Antibody swaps against an HTH merR-type domain

The target is an HTH merR-type domain-containing protein from Actinomycetota: MEAGRYLFKVGNQLQKSGEPQGEVVMDYSKNVELLEPIDLSEHLDKVELYLGQVCQIAGISKMQLDYWTNKAQIPTKGKKQRIYDIDALETVMLIKQAKDKGLNLGAAIDAARRFREAGVKTPA

The starting antibody Fv, numbered sequentially along each chain: VH: DVKLVESGGGLVKLGGSLKLSCAASGFTFIKYSMSWVRQTPEKRLELVAVIYFYDIKTYYPDTVKGRFTISRDNAQNTLYLQMSSLKSEDTALYYCARESLSGSLAIDYWGQGTTLTVSS VL: DVVMTQTPLSLPVSLGDQASISCRSSQSLLSKRGNTYLHWYLQKPGQSPKLLIYKVSNRASGVPDRFSGSGSGTDFTLKISRVEAEDLGVYFCSQALKLPYTFGGGTKLEIK

All structures and binding outcomes here are computer predictions, not measurements.

Which way does heavy-chain I56→T/light-chain R33→K shift affinity? Sharply downward, by prediction. In the starting design, I56 in CDR-H2 rests against target L44, V47 and L49, while R33 in CDR-L1 only grazes target E42. The mutant has no reliable modelled pose. Smaller, polar threonine plausibly suits that greasy patch poorly, though the swaps are not separated here.

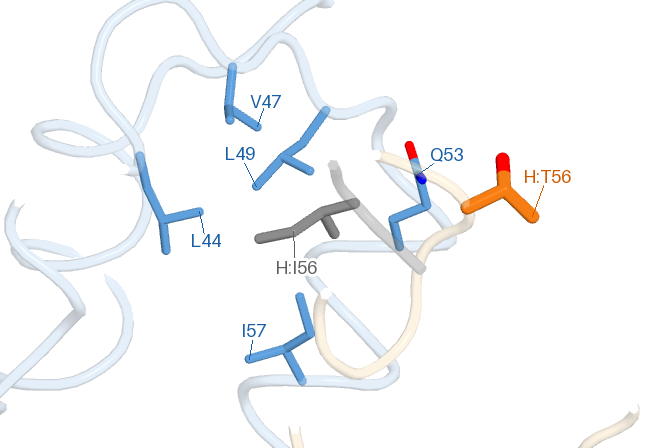
Heavy-chain I56→T on the earlier pose near target L44, V47 and L49, with the old side chain gray, the new one orange and target residues blue. Here and below, any dashes link polar atoms that lie close in one sampled model; a bond that most other predictions lack is treated as absent in the text.

Is heavy-chain G103→I/light-chain L97→T a gain-of-binding mutant? Yes, it is predicted to gain binding and becomes the incumbent. Position 103 in CDR-H3 brushes target D39 before and after. Position 97 in CDR-L3 keeps a faint touch on target H43 and loses one on E42. These contacts do not explain the gain.

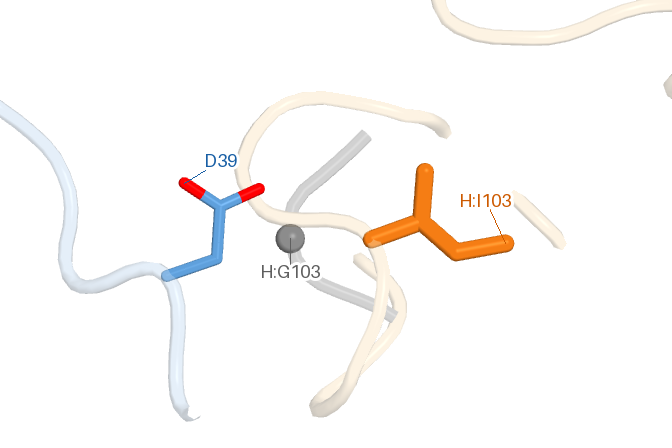
Heavy-chain G103→I beside target D39.

Does heavy-chain Y54→D/light-chain R33→K leave affinity intact? No, predicted affinity falls steeply. In the incumbent, Y54 in CDR-H2 lies against target Q56 and I57, and R33 forms salt bridges with target D45 and D87. No dependable pose emerges for the mutant. Aspartate may be costly because it puts a charge beside a hydrophobic side chain.

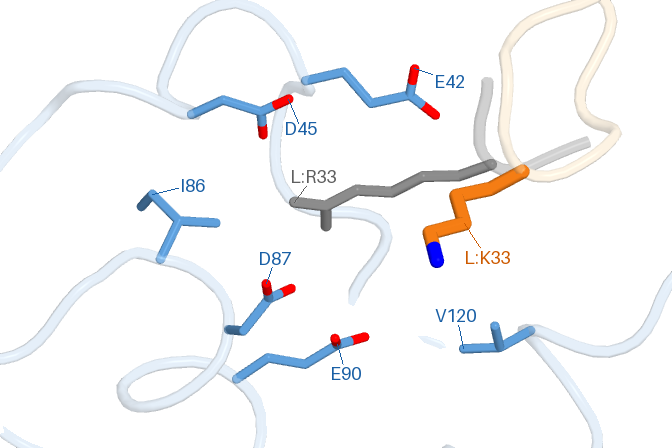
Light-chain R33→K on the earlier pose, near target E42, D45 and D87.

Should light-chain R33→H/L99→T be avoided? Yes, modelled binding drops. H33 loses arginine's salt bridges and only skims target D87, E90 and G119, while position 99 in CDR-L3 still meets target H43. The pose shifts, and light-chain S31 loses its hydrogen bond to target E42. Short, mostly uncharged histidine is probably a poor partner for this acidic surface.

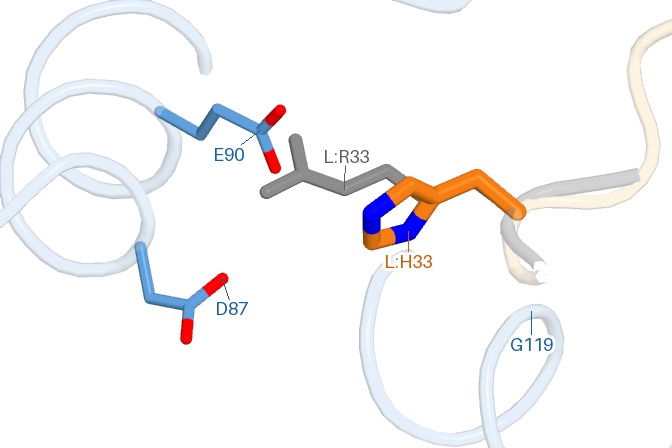
Light-chain R33→H near target D87, E90 and G119, with the old binder laid onto the new pose.

Which way does heavy-chain L105→R move affinity? Downward; it likely drops. Leucine in CDR-H3 leans on target H43. Arginine keeps that contact and adds a salt bridge to target D39 and hydrogen bonds to both. But the pose moves, parting light-chain S31 and R33 from target E42 and breaking the salt bridge from light-chain K32 to target D45. The new bonds apparently do not repay the disruption.

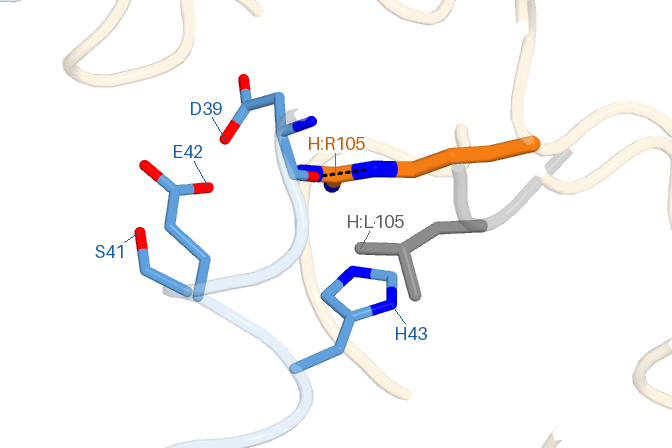
Heavy-chain L105→R with target D39, S41, E42 and H43.

Does heavy-chain E99→Q/I103→G/L105→R with light-chain T97→L gain binding? No, a large loss is predicted, with no trustworthy pose. E99 in CDR-H3 has no stable target contact to lose. The other swaps undo the earlier favorable pair and repeat the unfavorable arginine, which may be enough to account for the result.

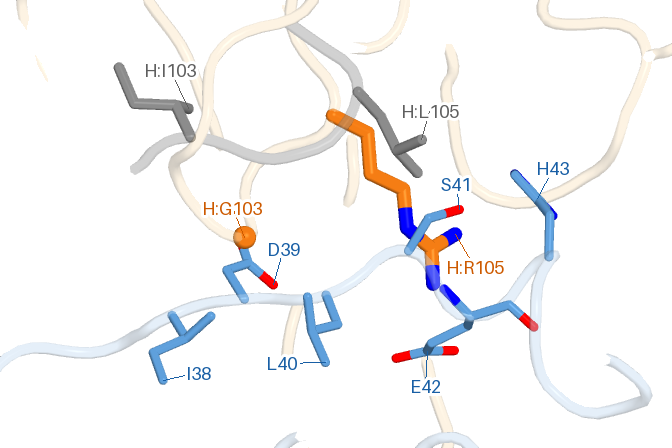
Heavy-chain L105→R/I103→G on the earlier pose, along target I38 to H43.

Does affinity survive heavy-chain Y54→L/S104→I with light-chain K55→R/A96→I? Not fully; it is expected to drop. L54 touches target Q53 and Q56 but leaves I57. In CDR-L3, I96 retains a backbone hydrogen bond to target H43. The pose shifts, and target D39 loses both its bond to the backbone of position 104 in CDR-H3 and its salt bridge to position 55 in CDR-L2. Releasing D39 is a plausible cause, though no swap is isolated.

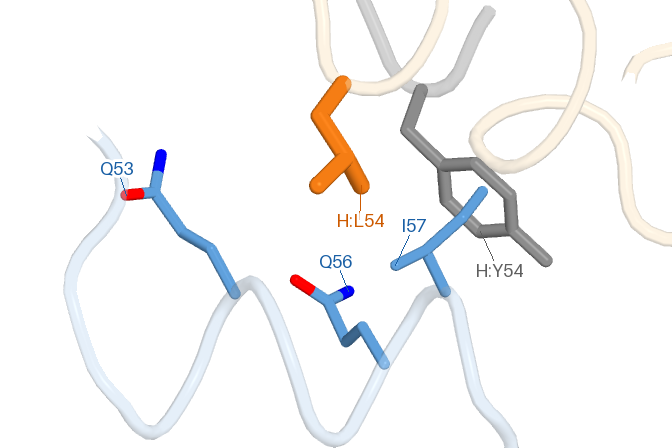
Heavy-chain Y54→L with target Q53, Q56 and I57.

Should heavy-chain I103→F be avoided? Not necessarily; it is predicted to be neutral. Isoleucine scarcely reaches target D39, whereas the larger ring settles against target L40. Meanwhile, light-chain K32 loses its salt bridge to target D45, perhaps cancelling the benefit. The incumbent keeps isoleucine.

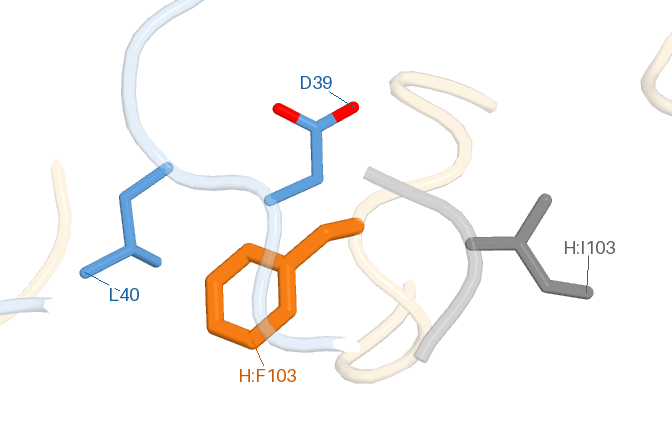
Heavy-chain I103→F with target D39 and L40.

In which direction does heavy-chain Y52→V/light-chain R33→K push affinity? Downward, in the prediction. Valine in CDR-H2 still contacts target L44, as tyrosine does. K33 pairs with target E90 in place of D45 and D87, and light-chain K32 also lets go of D45. Either the smaller side chain at 52 or the rearranged charges could be responsible.

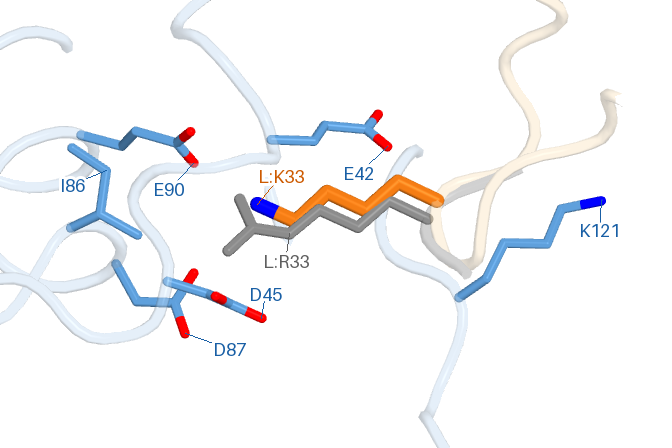
Light-chain R33→K among target E42, D45, D87 and E90.

Is light-chain R33→K alone a gain-of-binding mutant? No, predicted binding is about the same, and arginine stays. Lysine remains against target E42 without the salt bridges to D45 and D87, so those particular bridges seem dispensable. This points to heavy-chain Y52→V and Y54→D as the likelier culprits in their pairs, and less directly to I56→T, which was tried on the starting design.

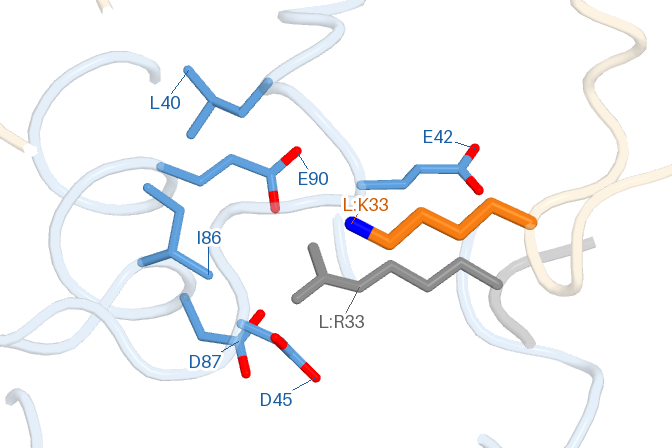
Light-chain R33→K near target E42, D45 and D87.

Does light-chain A96→L/T97→I leave affinity intact? Yes, computed affinity holds, and the incumbent stands. Position 96 keeps its backbone hydrogen bond to target H43, and I97 turns a faint touch into another. Such bonds need no particular side chain, which may explain the tolerance. As the pose shifts, heavy-chain Y52 also bonds to H43, but light-chain S31 and R33 lose target E42.

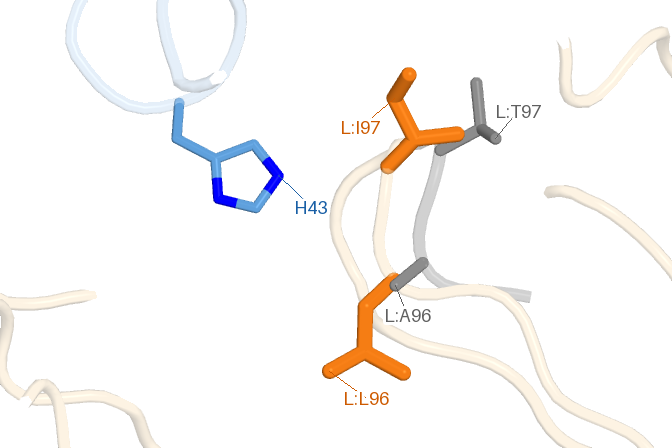
Light-chain A96→L/T97→I beside target H43, with the old binder laid onto the new pose.

Should heavy-chain S104→G be avoided? No, it boosts predicted binding and becomes the incumbent. Glycine preserves the backbone hydrogen bond to target D39. Nearby, heavy-chain L101 gains a backbone-to-backbone bond with D39 and contact with target L40, and light-chain K55 presses against D39. Removing the side chain may let CDR-H3 fit this target loop more closely, outweighing lost light-chain contacts with target E42 and H43.

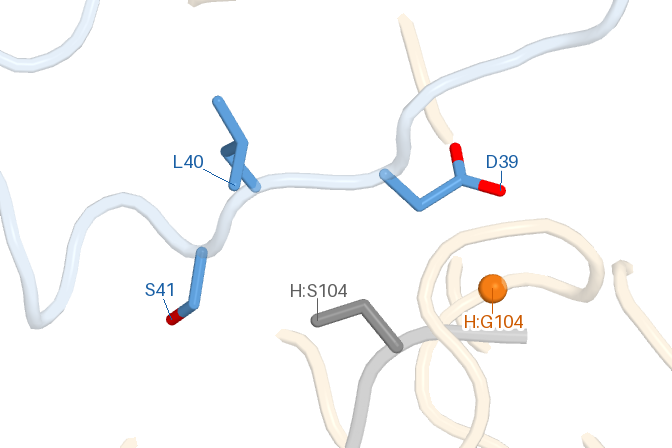
Heavy-chain S104→G with target D39, L40 and S41.

Which way does heavy-chain I56→V/light-chain R33→N shift affinity? Far downward, by prediction. Valine holds target V47 and L49 but no longer reaches L44. Neutral asparagine gives up the salt bridges to target D45 and D87, and heavy-chain L101 loses its backbone bond to target D39. Both reduced hydrophobic coverage and lost positive charge may contribute.

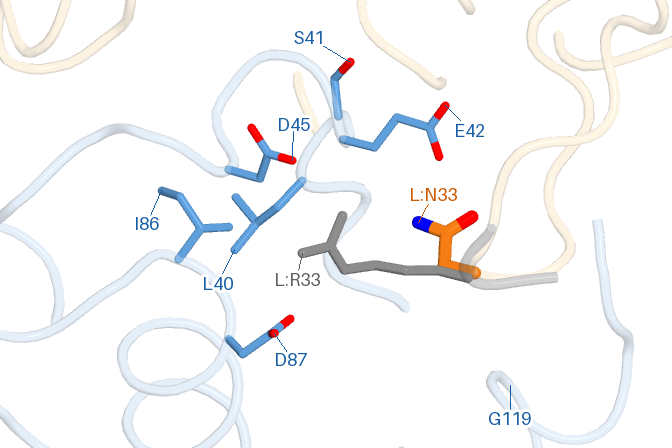
Light-chain R33→N near target L40, D45, D87 and G119.

Does heavy-chain K31→Q/Y54→G/L101→N with light-chain Y101→N gain binding? Yes, a gain is predicted, making it the incumbent. In CDR-H1, Q31 hydrogen-bonds to the backbone of target I57, where lysine had no steady contact. G54 only brushes I57, so the ring is not essential in this combination. Heavy-chain N101 keeps the backbone bond to target D39 and trades contact with I38 and L40 for D39. Light-chain N101 in CDR-L3 leaves target H43, while heavy-chain Y52 and K57 close onto it. No single swap can take the credit.

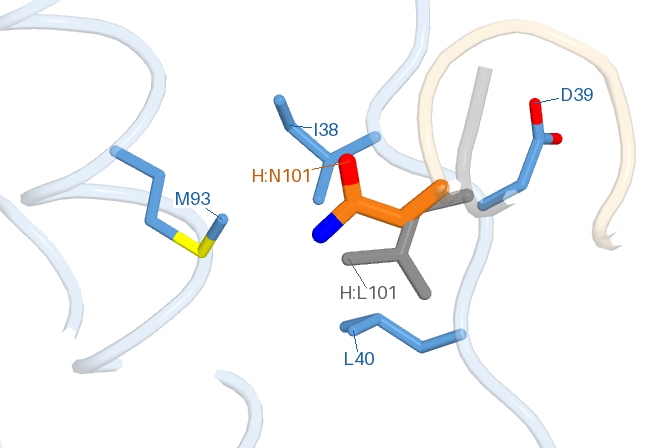
Heavy-chain L101→N with target I38, D39 and L40.

This mutant is the best overall, with a confidently modelled interface and predicted binding far better than the start. It carries heavy-chain K31→Q/Y54→G/L101→N/G103→I/S104→G and light-chain L97→T/Y101→N.

Its sequence: VH: DVKLVESGGGLVKLGGSLKLSCAASGFTFIQYSMSWVRQTPEKRLELVAVIYFGDIKTYYPDTVKGRFTISRDNAQNTLYLQMSSLKSEDTALYYCARESNSIGLAIDYWGQGTTLTVSS VL: DVVMTQTPLSLPVSLGDQASISCRSSQSLLSKRGNTYLHWYLQKPGQSPKLLIYKVSNRASGVPDRFSGSGSGTDFTLKISRVEAEDLGVYFCSQATKLPNTFGGGTKLEIK

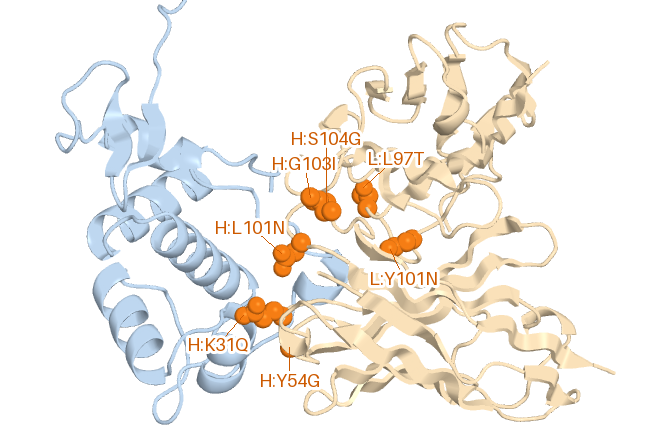
The final complex, with the target pale blue, the binder pale orange and side chains that differ from the start as orange spheres.

The predictions favor a binder that covers the target's hydrophobic L44, V47, L49 and I57 with large side chains at heavy-chain Y52, F53 and I56. They favor a close fit around target D39, using the backbone of heavy-chain N101 and a small G104, the hydroxyl of light-chain Y37 and the charge of light-chain K55. Heavy-chain Y52, K57 and Y59 and light-chain L99 surround target H43. Light-chain position 33, facing target D87 and E90, appears to need a long, positive side chain.

The predictions disfavor arginine in place of heavy-chain L105. On evidence from combined swaps, they also argue against shrinking heavy-chain 52 or 56, aspartate at heavy-chain 54, bulk at heavy-chain 104 and loss of charge at light-chain 33.